The target is Apoptogenic protein 1, mitochondrial.

Target sequence: MAAGSAARVLGGCCPGRFSSSFSSGGGERARCRFCPPAGSRADWIGPPDKRSNLRPVIFYVPPHESPLERRLRELREETQEWNQSFWARQNTAFQREKEEFIYSRLKAKGLETRDETGQKVTLNAEEMADFYKDFLRKNFRKHMHYNRYVESTYC

Starting minibinder: MSKKKFTKKQLEKLLKEAKKRHKDGNSPQDDQFLEMLEAFQEVDEKSDDKSDKKSEKDYELIYQFFEMYMKNNDQGQPTALQVYALLNQ

Backbone model:
Amino acid sequence: MAAGSAARVLGGCCPGRFSSSFSSGGGERARCRFCPPAGSRADWIGPPDKRSNLRPVIFYVPPHESPLERRLRELREETQEWNQSFWARQNTAFQREKEEFIYSRLKAKGLETRDETGQKVTLNAEEMADFYKDFLRKNFRKHMHYNRYVESTYC
Amino acid sequence: MSKKKFTKKQLEKLLKEAKKRHKDGNSPQDDQFLEMLEAFQEVDEKSDDKSDKKSEKDYELIYQFFEMYMKNNDQGQPTALQVYALLNQ
């Protein structure tokens, strides 16, 4: 972090007039992938995580945080970690299963998996819709639980 | 929200929003969502059967995934409220 930028801008999303916020008090710097400037009084929003593509938030810890405020902040941190983990797994599974589906269907047709330029061959929209429907059906309960969990924690 | 049936008109509105978000910047979630919507729209355009119960169930699956997509909105995605408004125009 350049001292003069006050930007904790690790390619960050910067909504409106908000200052991002963060805490630099969390142990040694080895665990902080982006660090808010000292004296910040707002939550800090970092760049998208490579696996989940969600932007991590470092929540501001006020100097006189009440026990209730601490519990609320800890719940938000726990929810963020859960959400990050869910999407990292979801994105990985989606991509892997999509590639496996395409490979299997091409092999069943006796077709090559790459064209003459070396680019991966894909399926037409009707065939891809079969994959998407199966993926959504297979994961219906997992997706339902995600929606209910997120609704209960953010509302 | 009770389980409202997801209409073809709403699918078209979602596609416009998904394409806009894809153009403005990409995430795996945006890519997944756009790919699904485009595939479903192409299949739906080829179907002339509006009473097909399979189509209604497919739309319910899309709606549920759409809710997932909306609920991580504060991570640079549109808000659930913005997309809900699109669906109910």

Every structure and effect described here is a computer prediction, with nothing measured in a lab.

The first mutant, E67K, makes the modelled interaction stronger than in the starting design. On binder helix 3, E67 only grazes target N147, whereas lysine rests against it and forms a salt bridge with target E151, so charge matching is a likely reason. The pose also shifts, gaining contacts along helix 3 and losing some on helix 2. This mutant becomes the reference, the best design so far, on which new replacements are made and judged.

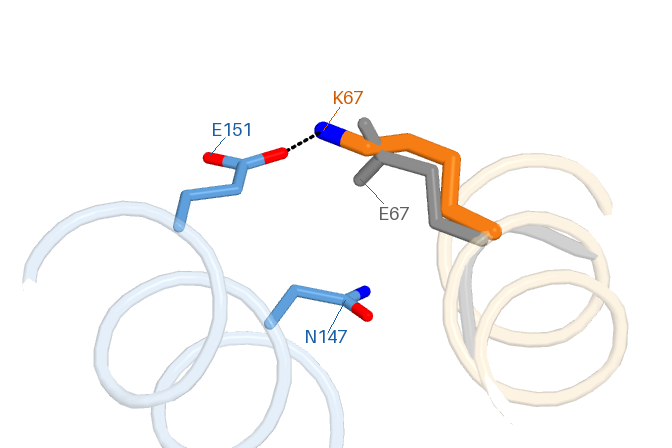
E67K beside target N147 and E151, with the old side chain gray, the new one orange and target residues blue. These views use one predicted model apiece and draw its polar contacts as dashes; a bond that most other predictions lack is treated as absent in the text.

With K50M/L61Q/N73Q/G76A, the modelled interaction gets stronger again. Binder Q61, on helix 3, lies against target L136, R137 and F140 just as leucine did. The other three new side chains have no lasting contact, and binder N72 actually loses hydrogen bonds, so the contacts don't explain the gain. All four replacements carry forward.

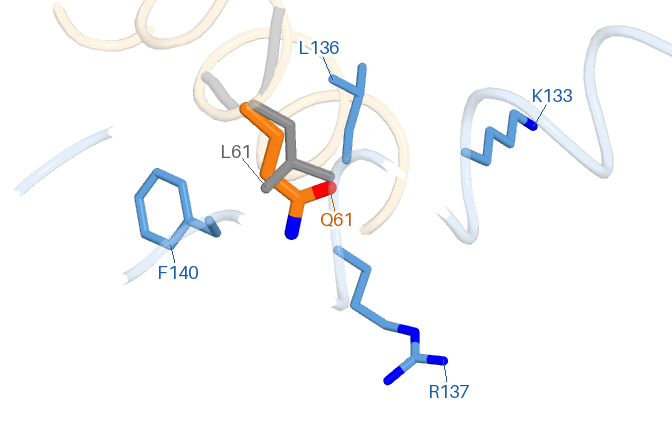
L61Q with target K133, L136, R137 and F140.

Q32K/E42D/Q82N weakens the modelled interaction, and the reference stays. The binder sits differently, and helix 2 loses both Q32's contacts with target F94 and Q95 and E42's with target A125. Position 82, on helix 4, is marginal either way. A lysine at 32 may be repelled by nearby target K98, though its effect isn't isolated.

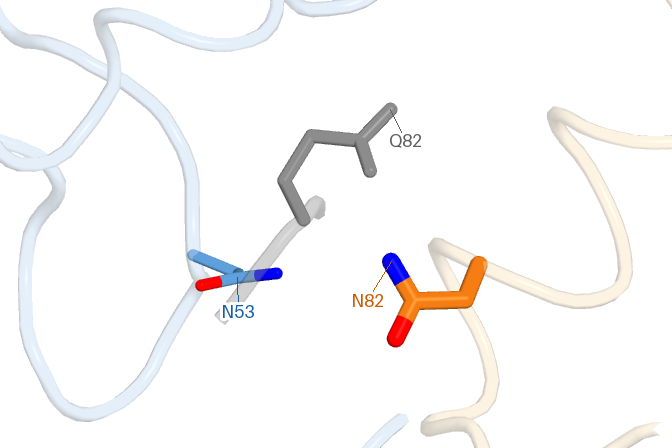
Q82N near target N53, with the old binder overlaid on the new pose.

Q32D/F65Y gives a stronger modelled interaction and becomes the reference. Binder D32 keeps the contact with target F94 and the hydrogen bond to Q95, and adds a salt bridge to target K98. On helix 3, Y65 meets target L136 and H143 as phenylalanine did. The new charge pair is a plausible explanation, but the tyrosine may contribute too.

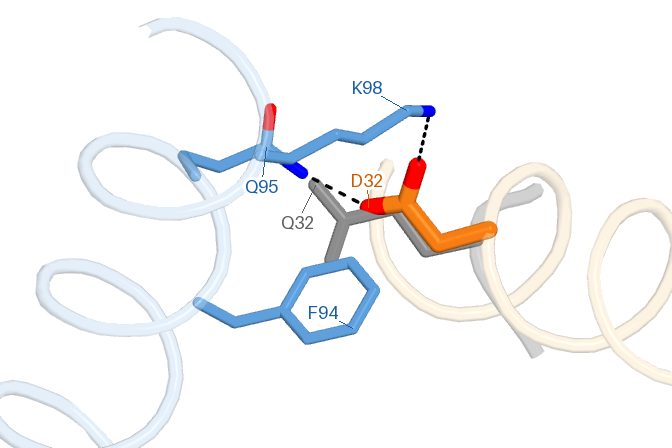
Q32D with target F94, Q95 and K98.

Y69K on its own leaves the modelled interaction far weaker, so this mutant is dropped. Y69, on helix 3, only brushes target W87, while the lysine has no stable partner and the binder adopts a different pose. Losing so faint a contact doesn't account for so large a fall.

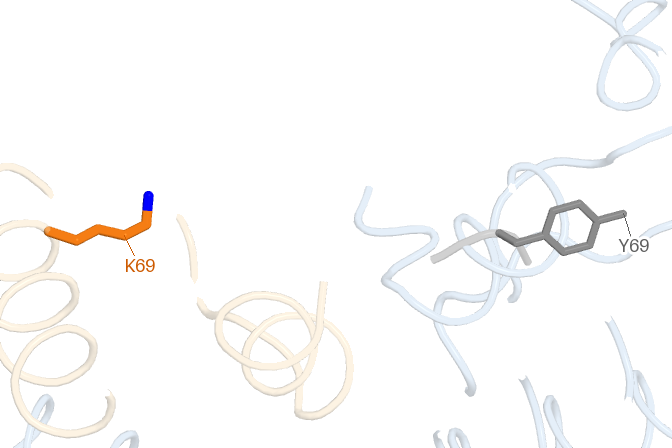
Y69K, with the old binder superimposed on the new pose.

For K54L/Q75E/A80L, the modelled interaction is about the same, and none of the replacements is kept. On helix 3, L54 removes a positive charge close to target K133, but E75 gives up glutamine's hydrogen bonds to the target backbone at N53 and R55. Position 80, on helix 4, stays out of contact as the pose shifts. Relief from repulsion may be offsetting the lost bonds.

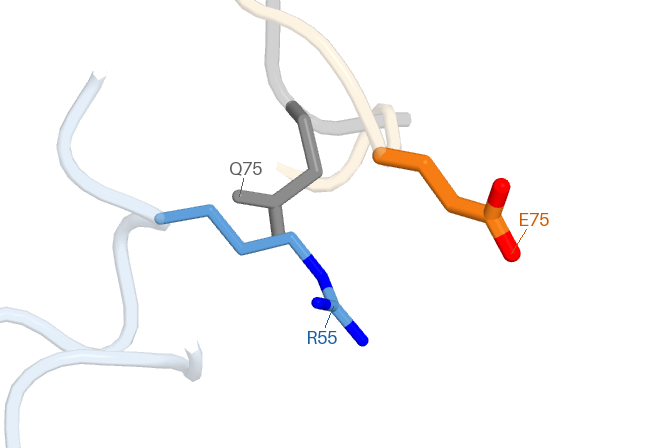
Q75E near target R55, with the old binder overlaid on the new pose.

The modelled interaction gets much weaker with Q61M/K71Q/Q77S, which is discarded. In the reference, K71 on helix 3 lies along target Y146 and V150 and hydrogen bonds to N147. The mutant docks differently, with binder Q71 bonding to target N53 and binder M61 moving to target W87, F140, H143 and M144. Binder loop position 77 loses its faint contacts. Lysine's long reach may help hold helix 3 in register, though methionine could also be drawing it toward another hydrophobic patch.

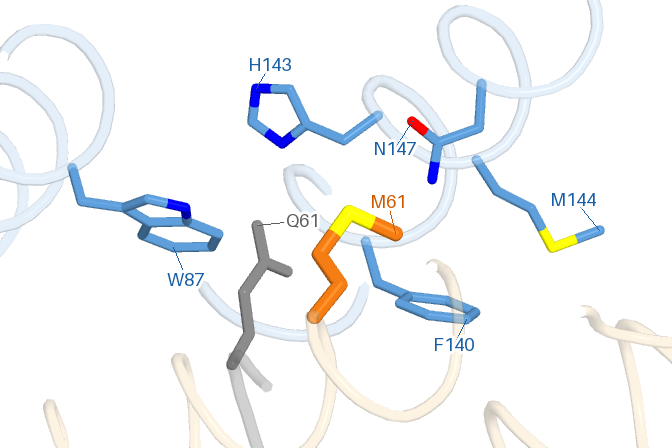
Q61M among target W87, F140, H143 and M144, with the old binder placed on the new pose.

Q29S/M36I/M68Q also weakens the modelled interaction sharply, leaving the reference in place. Binder M36, on helix 2, normally nestles against target F94, Y132 and L136, and M68, on helix 3, against target F86, W87, Q90, H143 and Y146. Binder Q29 touches target N91. In the mutant's new pose, all three positions lose their hold. Flexible, nonpolar methionine probably fits these aromatic surfaces better than branched isoleucine or polar glutamine, but the effects can't be separated.

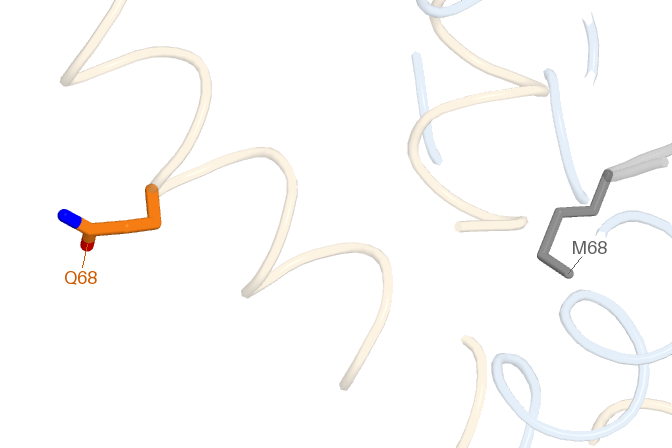
M68Q, with the old binder overlaid on the new pose.

E60K/I62L/Y69K strengthens the modelled interaction, and all three helix 3 replacements join the reference. L62 settles against target L136, which isoleucine only skimmed, while position 60 still meets target F140 and position 69 still grazes target W87. A shift in pose adds a hydrogen bond from binder Q29 to the backbone of target K50 and costs some contacts with target Y132. Better packing at 62 may help. Y69K was very damaging alone, so its effect evidently depends on the accompanying replacements.

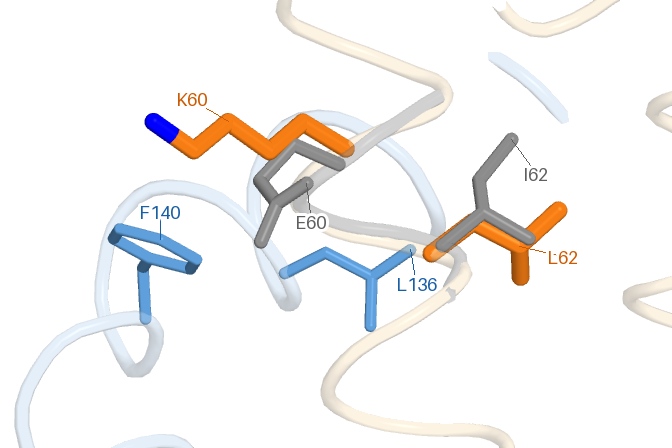
E60K and I62L with target L136 and F140.

With S27N/D32R/A39L/L86Q, the modelled interaction is far weaker and the mutant is set aside. No reliable pose emerges, so only the old contacts offer clues. Arginine replaces the aspartate paired with target K98, and leucine may be too bulky where binder A39 fits against target A125, A129 and Y132. Binder L86's contact with target W44 and S27's light touch on target N53 are also at risk.

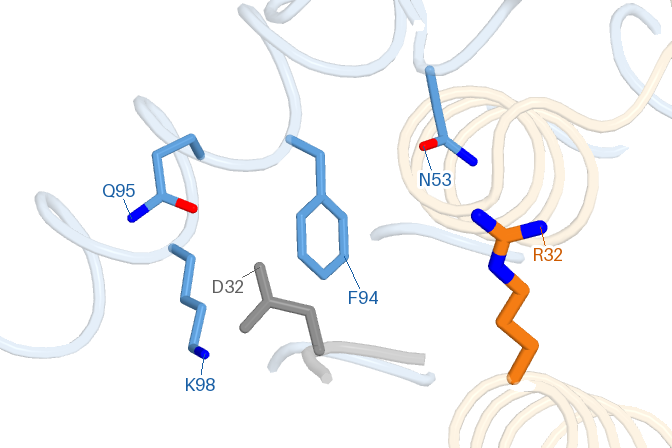
D32R near target F94, Q95 and K98, with the mutant laid onto the reference pose.

T7V/G25N/D30N makes the modelled interaction stronger and is the new reference. V7, on helix 1, has no settled contact, and N25 in a loop and N30 on helix 2 only brush target N53. As the pose adjusts, binder Y65 gains target F135 and binder K69 closes onto target W87, while binder Q61 and P78 lose target L136 and R55, respectively. The benefit may be indirect, and no single replacement can be credited.

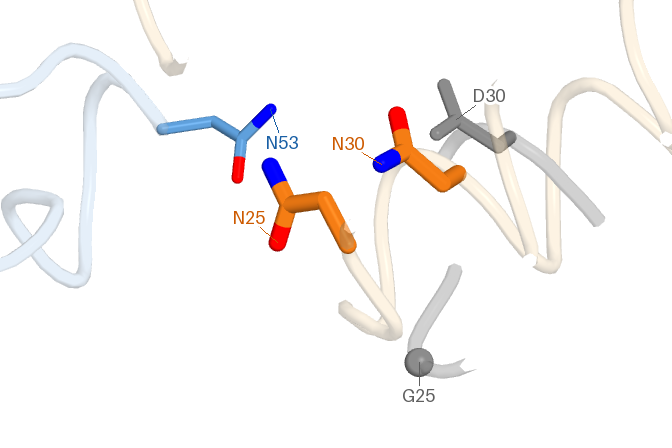
D30N and G25N beside target N53.

D58E/M68N/Q75I brings a much weaker modelled interaction and isn't kept. Helix 3 loses its grip at three places: D58's salt bridge to target K133, M68's seat among the target aromatics, and Q75's contacts with target L54 and R55. In the shifted pose, binder Q64 also stops hydrogen bonding to target N147. Asparagine is probably too short and polar to stand in for methionine, although any of these losses could matter.

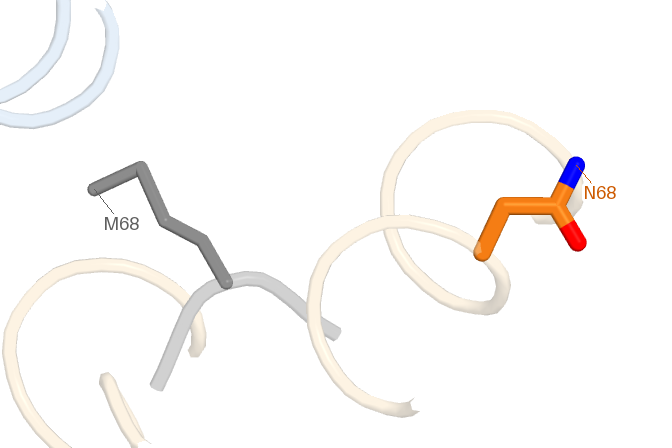
M68N, with the old binder superimposed on the new pose.

Q64L/M68N/Q75I likewise makes the modelled interaction far weaker, so the reference holds. This time binder N68 stays at the interface and hydrogen bonds to target H143 and N147, but no longer reaches target F86 or Q90. Nearby on helix 3, L64 keeps contact with target F140 and M144 but lacks glutamine's hydrogen bonds to N147, and I75 lets go of the target loop. The new polar bonds apparently can't make up for what is lost. Since M68N and Q75I occur together in both mutants, neither takes the blame alone.

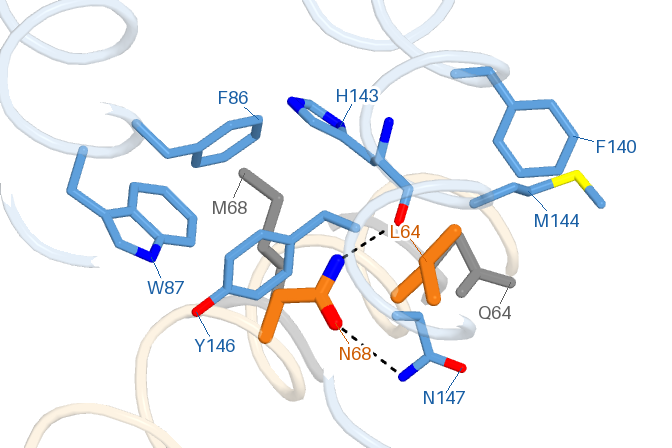
M68N and Q64L with target F86, W87, F140, H143, M144, Y146 and N147.

T79D leaves the modelled interaction essentially unchanged and is not carried forward. Neither side chain at this binder loop position engages the target consistently, which fits the neutral result. The pose shifts, bringing binder K67 against target N147 and breaking binder S27's hydrogen bond to target N53.

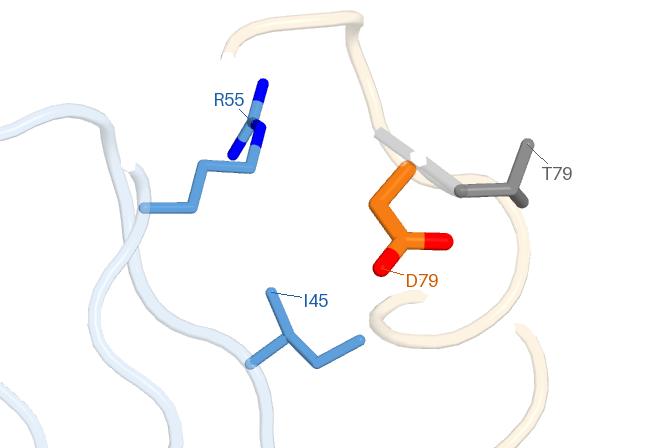
T79D with target I45 and R55, the old binder overlaid on the new pose.

After E42Y, the modelled interaction is about as strong as before, and the reference keeps its glutamate. Both side chains on helix 2 lean on target A125, so the ring finds no additional partner, and a shift in pose again costs binder S27 its bond to target N53. The negative charge at 42 seems dispensable.

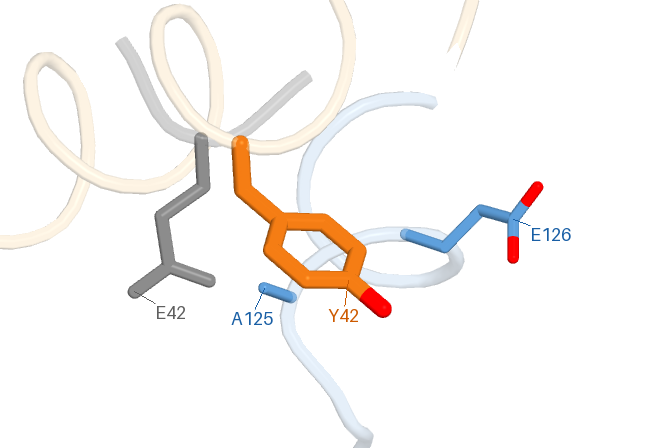
E42Y beside target A125 and E126.

D32A/M36N/M68F greatly weakens the modelled interaction and is dropped. The binder can't be placed with confidence, so any explanation is an inference. Alanine cannot form the salt bridge to target K98, asparagine brings a polar group to target F94, Y132 and L136, and a rigid phenylalanine may not fit where binder M68 does.

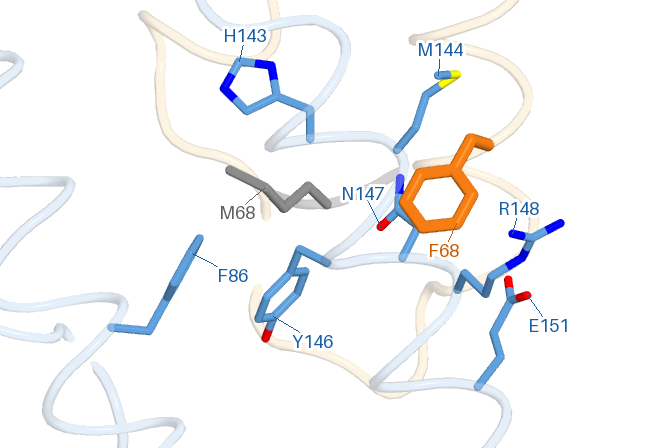
M68F near target F86, H143, Y146 and N147, with the mutant placed on the reference pose.

The modelled interaction is also far weaker for M36K/Y65L/L81F/Y84R, and the reference stands. Again there is no trustworthy pose. Lysine would put a charge on the hydrophobic patch that binder M36 covers, and leucine removes the ring lying against target F135, L136 and H143. On helix 4, arginine replaces a tyrosine resting on target V150 and Y154, while binder L81 had only a glancing contact with target Y154. Disrupted nonpolar packing is a reasonable guess.

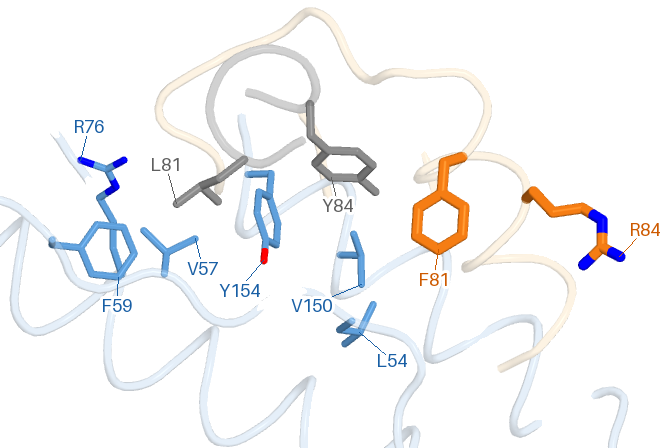
Y84R and L81F near target L54, V57, F59, V150 and Y154, with the mutant laid onto the reference pose.

The best design overall is the reference reached with T7V/G25N/D30N, which also carries E67K, K50M/L61Q/N73Q/G76A, Q32D/F65Y and E60K/I62L/Y69K. Its modelled interaction is far stronger than the starting design's, and its interface is predicted with confidence.

Final sequence: MSKKKFVKKQLEKLLKEAKKRHKDNNSPQNDDFLEMLEAFQEVDEKSDDMSDKKSEKDYKQLYQYFKMKMKNQDQAQPTALQVYALLNQ

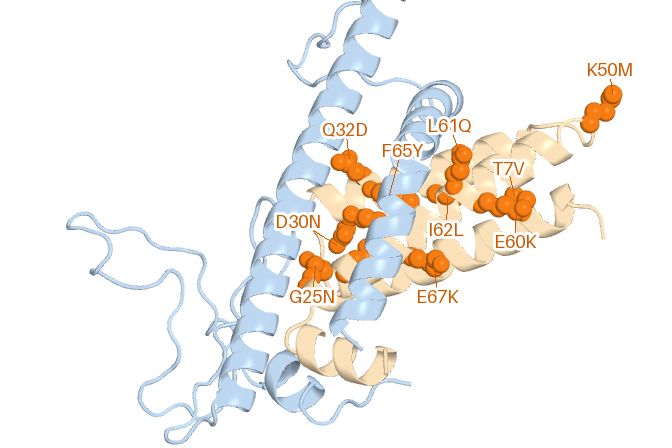
The whole final complex, with the target pale blue, the binder pale orange and side chains that differ from the start as orange spheres.

Against this target, the predictions favor nonpolar side chains on binder helices 2 and 3 covering two hydrophobic patches. Binder M36, a small A39, F40, L62 and an aromatic residue at 65 cover the area around target F94, Y132 and L136, while flexible M68 fits among target F86, W87, H143 and Y146. Binder Y84 extends the packing to target V150 and Y154.

Around that core, they favor acidic residues at binder 32 and 35 facing target K98, and at 58 facing target K133. Long polar side chains suit binder 64 and 71, where glutamine and lysine hydrogen bond to target N147, and binder S27, Q29, N72 and Q75 hold the target loop from K50 to R55. Lysine is preferred to glutamate at binder 67, although its salt bridge doesn't persist in the final model.

The predictions argue against a positive charge at binder 32 and against replacing M36 or M68, especially with polar residues, with the caveat that all those mutants carried several replacements. The single replacements at peripheral positions 42 and 79 gain nothing, and the opposite outcomes with Y69K show why a replacement needs judging in the sequence that will carry it.